User: The target is an HTH-type transcriptional regulator from Corynebacterium vitaeruminis.

Target sequence: MMETQTTPTNRHPNPATVTDSPLPAAFSFNEQDEALPLQDLLGLFHALDSQIRIHIIDLLSQRDHYVFELVEILGSSQPLVSQHLRVLKNSGLIDSSRVGRQVTYRLAQPEVLPLIATARNILRSINEQRKEV

Starting minibinder: GKSAEELLKEYRDLLKEALAKGREFYEAAAEEMDKIRKKVKKKVKSPEIVRSLFPGEPDDEDFEENVEINIEAVDEAIEEVKKQ

Computed backbone of the complex, before any changes:
């Protein structure tokens, strides 16, 4: 599927030596980047595309949780919560360990939090652009 | 309906069957096991007994070990319910 690419707003001709376009060269994703394949990036975003998984990340950002705590707080069935925990764990965002007979979960990649905050800032900018119609 | 002890024994039987038949059986029984957990939670008022019934989902790599740990937790819950 071809990504929709919006034309950058450029109100004046660029001088030959100036790269003052607000769009950096990073727009050209290189599929030959074997250290960070695009498929792995898409997998990360798919893991975040869920209200309950964002809620789980928020809870784990505050402290580690046992499974039973997550089930109680979320008000969902244990199979549903476990399914979401597995998606997050497979993405590498959270981790688990056994404490006695219980399993506890933790946020393994706390940098996901500024990622979400940045996404909110992007949304805020989009909404501001819509007001300038 | 069924007593807490009877429900816990049904739950344990499902876990023992999952040991014998593997993850596919466990996943097929997951909603029935969840129903039993909810019924037990309504019948057993002790938060500590309820928490011990929900030790967590078995990991793919240690499925049998994790199911055995769950069975042990259910056995202890059965003994606690008998003391009530």
């Amino acid at each position: 599927m071809m990504e929709t690419q919006t034309t950058p707003t450029n109100r004046h001709p660029n001088p030959a030596t100036v790269t003052d376009s607000p769009l950096p060269a990073a727009f050209s994703f290189n599929e030959q980047d074997e250290a960070l394949p695009l498929q792995d990036l898409l997998g990360l975003f798919h893991a975040l595309d869920s209200q309950i998984r964002i809620h789980i990340i928020d809870l784990l950002s505050q402290r580690d949780h046992y499974v039973f705590e997550l089930v109680e707080i979320l008000g969902s069935s244990q199979p549903l919560v476990s399914q979401h925990l597995r998606v997050l764990k497979n993405s590498g965002l959270i981790d688990s360990s056994r404490v006695g007979r219980q399993v506890t979960y933790r946020l393994a990649q706390p940098e996901v939090l500024p990622l979400i905050a940045t996404a909110r800032n992007i949304l805020r900018s989009i909404n501001e652009q819509r007001k300038e119609v | 309906g069924k007593s807490a002890e009877e429900l816990l024994k049904e739950y344990r039987d499902l876990l023992k069957e999952a040991l014998a038949k593997g993850r596919e059986f466990y996943e097929a029984a997951a909603e029935e096991m969840d129903k039993i957990r909810k019924k037990v939670k309504k019948k057993v008022k002790s938060p500590e007994i309820v928490r011990s019934l929900f030790p967590g989902e078995p990991d793919d790599e240690d499925f049998e070990e994790n199911v055995e740990i769950n069975i042990e937790a259910v056995d202890e819950a059965i003994e606690e319910v008998k003391k009530q």

All structures and mutation effects here come from computational prediction, not measurement.

Is there any binding penalty from F54Y+P55L?

Model: None; the prediction is a gain, and this design becomes the running best. In the binder's loop, Y54 keeps the packing against target F68 and Q78 and adds V71. L55 trades proline's backbone hydrogen bond with target V103 for packing against R101 and Q102. The extra packing may outweigh two lost links, binder E27 to target R86 and binder E57's hydrogen bond to target S82.

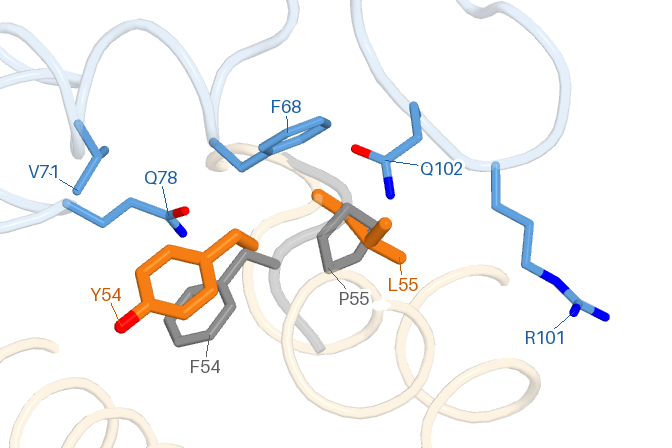
F54Y+P55L, with old side chains in gray, new ones in orange, and target F68, V71, Q78, R101 and Q102 in blue. Each close-up shows one of several predicted models, with close polar atoms joined by dashes; the text counts only contacts that most of the models share.

User: I only have budget for variants that improve binding. Does A30G+D34K+N66D qualify?

Model: It doesn't; predicted binding falls sharply. In helix 2, A30 and D34 rest against target P79, and D34 bonds to the target's Q78 backbone. N66, in helix 4, bonds to target R98. The mutant cannot be placed reliably, so its contacts are unknown, but glycine may loosen the helix and lysine reverses a charge at the interface.

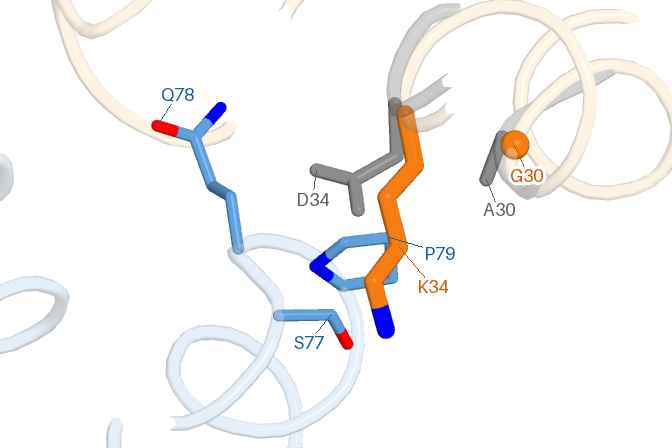
D34K and A30G laid onto the earlier pose, beside target S77, Q78 and P79.

User: Does L55S+N66T+A73Q weaken binding?

Model: Yes, it is predicted to. In helix 4, T66 preserves the hydrogen bond to target R98, and Q73 lies against target R101 as alanine does. The clearer change is in the loop, where the small S55 gives up leucine's packing against target R101 and Q102 and only grazes Q78. That loss is a plausible cause.

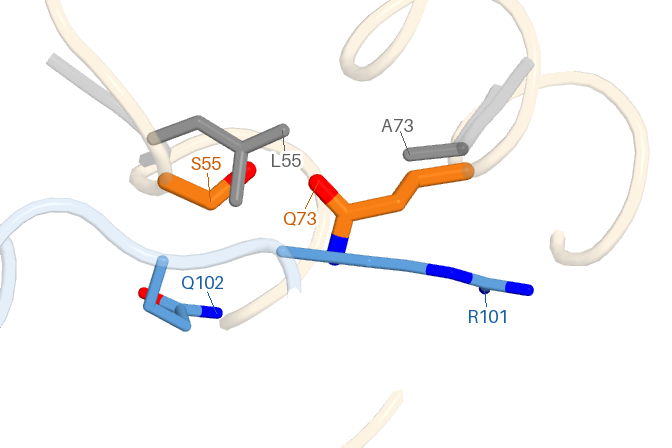
L55S and A73Q with target R101 and Q102.

User: Could L55M+E72S boost the binder's grip on the target?

Model: No, it is expected to reduce binding. M55 leaves target R101 and Q102 and makes a backbone hydrogen bond to Q78. In helix 4, binder S72 offers target R101 a neutral hydrogen bond in place of a salt bridge. Both changes may loosen the hold on that arginine, even though binder E27 regains its bridge to target R86.

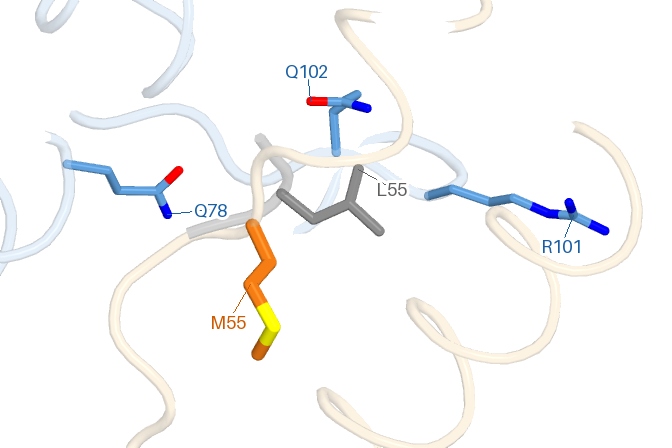
L55M with target Q78, R101 and Q102.

User: With R51Q+Y54K, would you call the result a stronger or weaker binder?

Model: Much weaker, by prediction, with no dependable bound arrangement. In the running best, R51 of helix 3 and Y54 both press against target F68, and Y54 also meets target V71 and Q78. A charged lysine probably suits this largely nonpolar patch poorly, although its effect cannot be separated from that of R51Q.

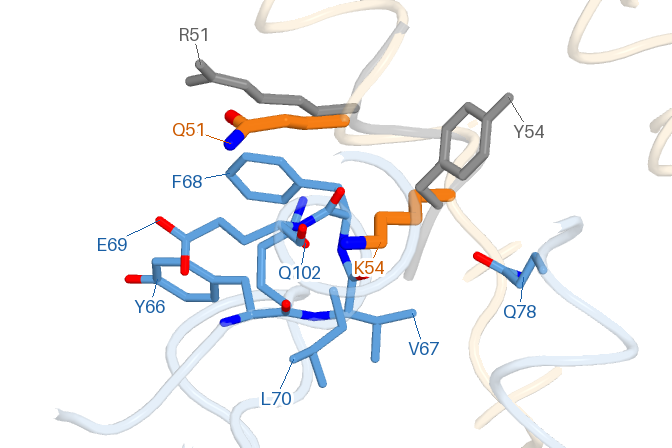
Y54K and R51Q laid onto the earlier pose, near target V67, F68, Q78 and Q102.

User: In which direction does R51K+L55F push binding?

Model: Downward, in the prediction. K51 still touches target F68 but lacks the backbone hydrogen bond to Q102. F55 loses the packing against target R101 and Q102, and its backbone bonds to Q78 instead. Since methionine behaves similarly, being hydrophobic seems insufficient to stand in for leucine here.

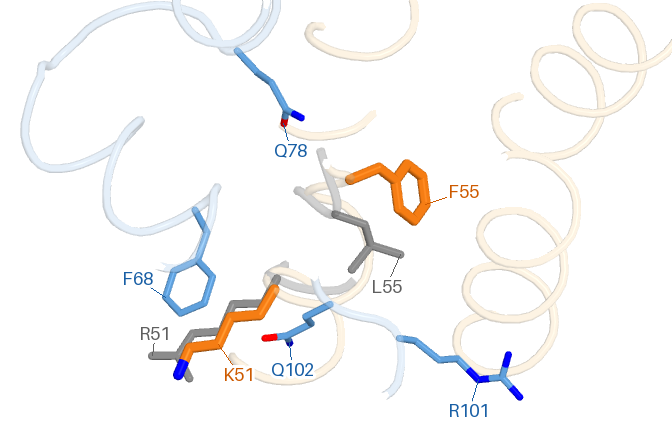
L55F and R51K with target F68, Q78, R101 and Q102.

User: Any binding penalty from R37Y+E76A?

Model: Yes, a predicted penalty. R37 in helix 2 lies against target Q78, and E76 in helix 4 pairs with target R101, while neither replacement keeps a stable contact. The binder shifts, and its E72 also loses target R101. New salt bridges, from binder E27 to target R86 and binder R51 to target E72, apparently fail to compensate.

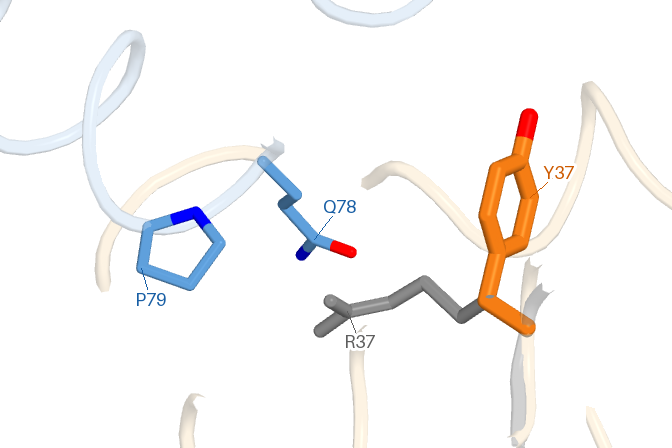
R37Y with target Q78 and P79.

User: Does D34K+D59Y earn a place in my budget for improved binders?

Model: It doesn't; computed binding drops steeply, and no trustworthy complex emerges. D59Y removes the loop acid that pairs with target K89, while D34K puts a positive charge where aspartate meets target S77, Q78 and P79. Both designs containing D34K fare very badly, which casts suspicion on it without isolating it.

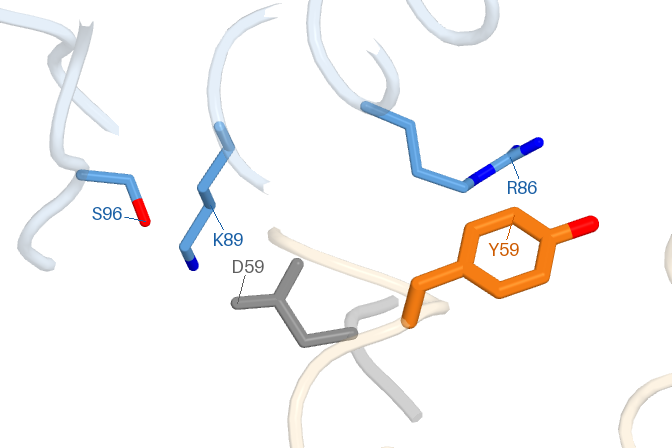
D59Y laid onto the earlier pose, near target R86, K89 and S96.

User: Does Y54F+E72D weaken binding?

Model: Yes, according to the prediction. F54 retains tyrosine's contacts with target F68, V71 and Q78, so the contacts reveal no cost from dropping the hydroxyl. Binder D72 keeps its charge but is one carbon shorter than glutamate, and the salt bridge to target R101 fades to a glancing touch. Insufficient reach is the likelier explanation.

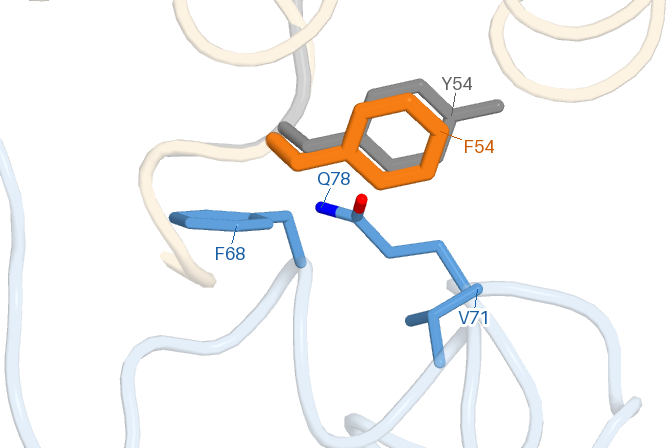
Y54F with target F68, V71 and Q78.

User: Could R51W+E76W boost affinity?

Model: No, expected affinity is far lower, and the binder has no convincing placement. The mutations replace R51, which meets target F68 and Q102, and E76, which pairs with target R101. Tryptophan cannot form that salt bridge, and two bulky rings may be hard to accommodate.

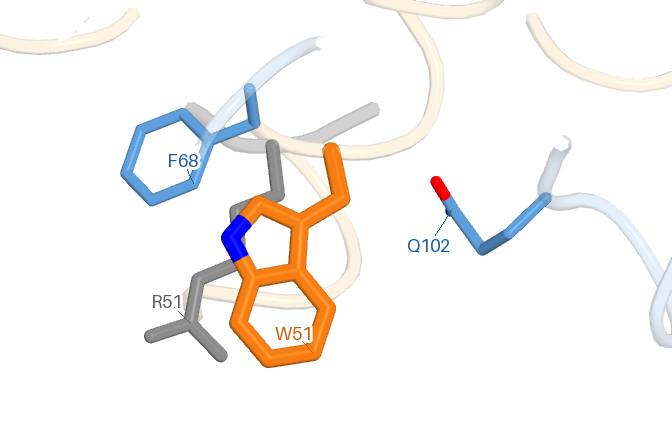
R51W with target F68 and Q102.

User: Would R37Y+E57D+I69E make a stronger or weaker binder?

Model: Weaker, as modelled. Y37 swaps packing against target Q78 for a hydrogen bond to target E72. Loop residue 57 moves from target S82 to a salt bridge with K89. In helix 4, E69 pairs with target R98 but gives up isoleucine's packing against R98 and R101. Binder L55 also loses target R101 and Q102, suggesting that the new polar links do not repay the lost packing.

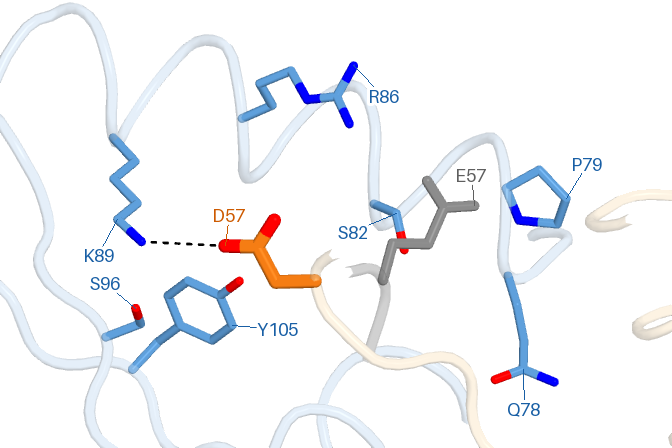
E57D with target S82, R86, K89 and Y105.

User: Which way does E72L+E76M push binding?

Model: Far downward in the prediction, leaving no reliable pose to inspect. Both binder glutamates form salt bridges with target R101, and neither leucine nor methionine can balance its charge. Because only these two acids change, this is the clearest sign that the pair matters.

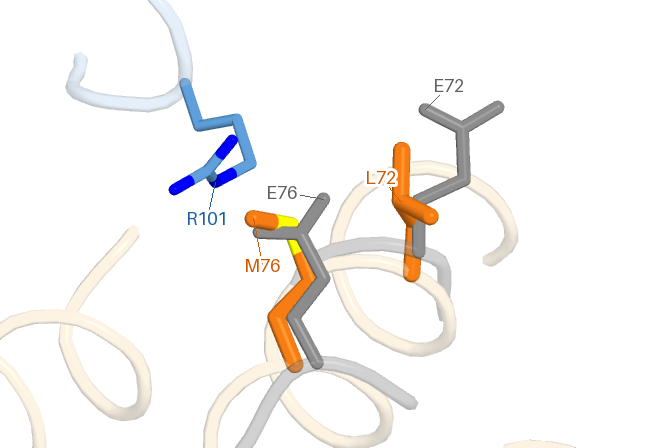
E76M and E72L with target R101.

User: Is there a binding penalty from A30R+E57D?

Model: Yes, one is predicted. D57 keeps the contact with target S82 and adds a salt bridge to R86, which looks favorable. However, R30 replaces alanine's packing against target P79 with a positive charge near that same R86. Repulsion between the two arginines may outweigh the new bridge.

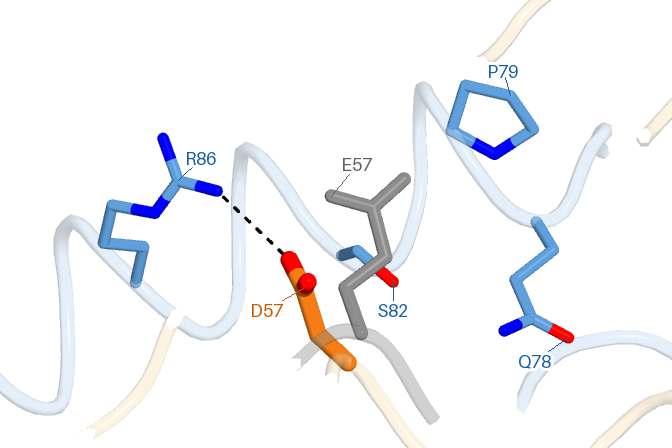
E57D with target Q78, P79, S82 and R86.

User: If I only pay for improved binding, does E27D+A30M+E57D qualify?

Model: It qualifies; predicted binding goes up, and this becomes the running best. In helix 2, D27 pairs with target R86 where E27 has no stable contact, and M30 keeps the packing against target P79. D57 trades packing against target S82 for another bridge to R86. The gain comes despite lost hydrogen bonds from binder D34 and R51 to target Q78 and Q102, respectively. E57D also appears in two losing designs, so any benefit probably depends on its neighbors, here a second acid and a nonpolar residue 30.

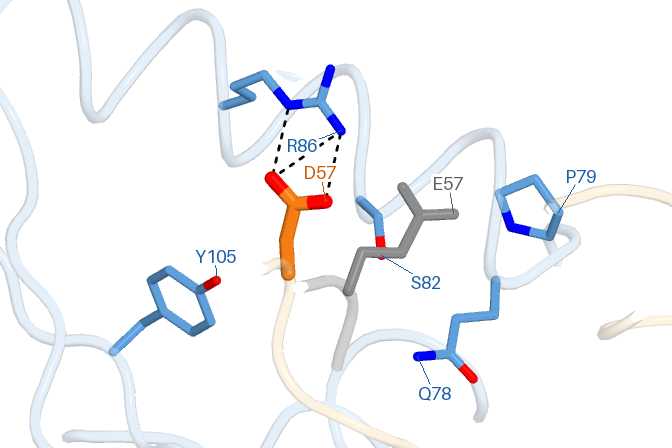
E57D with target Q78, P79, S82, R86 and Y105.

User: Does D59W+A73N weaken binding?

Model: No, it strengthens predicted binding, and both mutations join the running best. W59 exchanges the salt bridge to target K89 for packing against R86, plausible because aromatic rings sit well against arginine. N73 keeps alanine's contact with target R101 and adds hydrogen bonds to its side chain and backbone. Binder D34 also regains the target's Q78 backbone, and binder R51 pairs with target E72. Either mutation, or both, could be responsible.

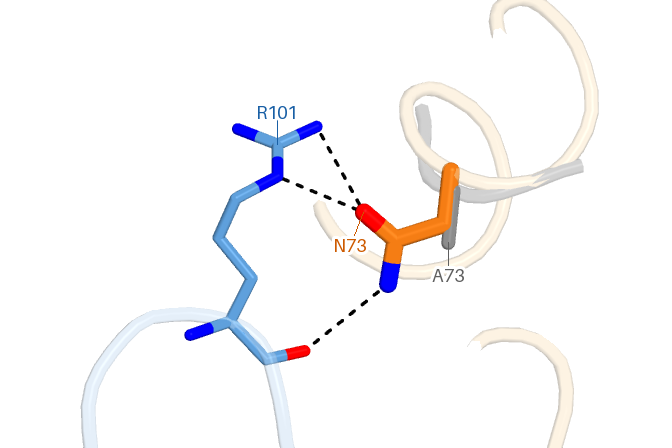
A73N beside target R101, with the old binder laid onto the new pose.

User: Could R37S+E65Q boost binding?

Model: No, it is expected to reduce binding greatly. The short S37 only brushes target Q78, to which arginine forms a hydrogen bond. In helix 4, the neutral Q65 loses glutamate's salt bridge and packing with target R98. Binder M30 and D57 also lose links to target S82, and D57 to target Y105, so the disruption seems to spread.

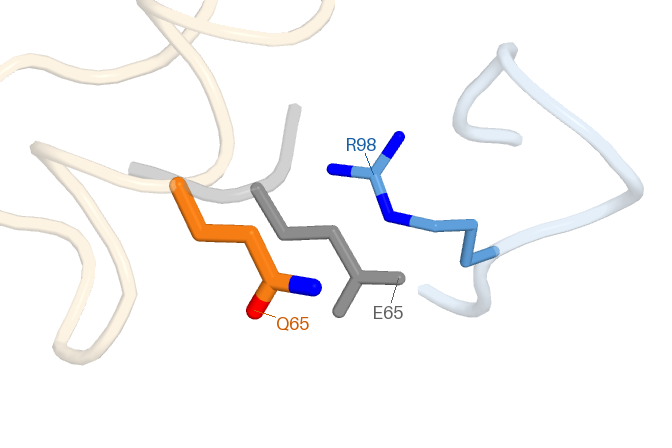
E65Q with target R98.

User: Which design is best overall, and what does this target want from a binder?

Model: The best carries E27D+A30M+F54Y+P55L+E57D+D59W+A73N. It is predicted to bind far better than the starting design, with a confidently modelled interface.

Final sequence: GKSAEELLKEYRDLLKEALAKGREFYDAAMEEMDKIRKKVKKKVKSPEIVRSLYLGDPWDEDFEENVEINIENVDEAIEEVKKQ

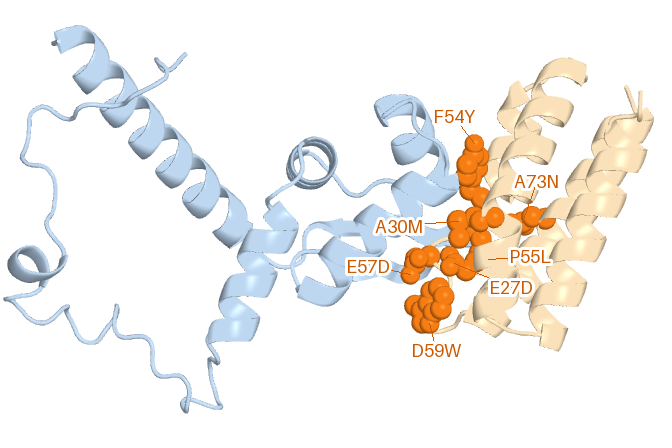
The final complex, with the target in pale blue, the binder in pale orange and side chains that differ from the start as orange spheres.

The predictions favor acids facing the target's basic residues, supported by packing. Target R101 takes binder E72 and E76, along with hydrogen bonds from N73. Target R98 takes binder E65 and N66, while the binder's nonpolar I69 lies against both arginines. Target R86 takes binder D27, D57 and the aromatic W59, and target K89 pairs with binder D60 and E61.

Elsewhere, they favor an aromatic ring at binder 54 against target F68 and V71, with binder R51 alongside, and a nonpolar residue at binder 30 against target P79. Binder D34 and R37 supply hydrogen bonds to target Q78. Leucine is the best-supported choice at binder 55, although its final contact is through the backbone, leaving the side chain's role uncertain.

The predictions argue against positive charges at binder 30, 34 or 54, shortening or neutralizing the helix 4 glutamates, and replacing binder R37 or R51. Every design changes several residues together, so these preferences for individual positions remain inferences.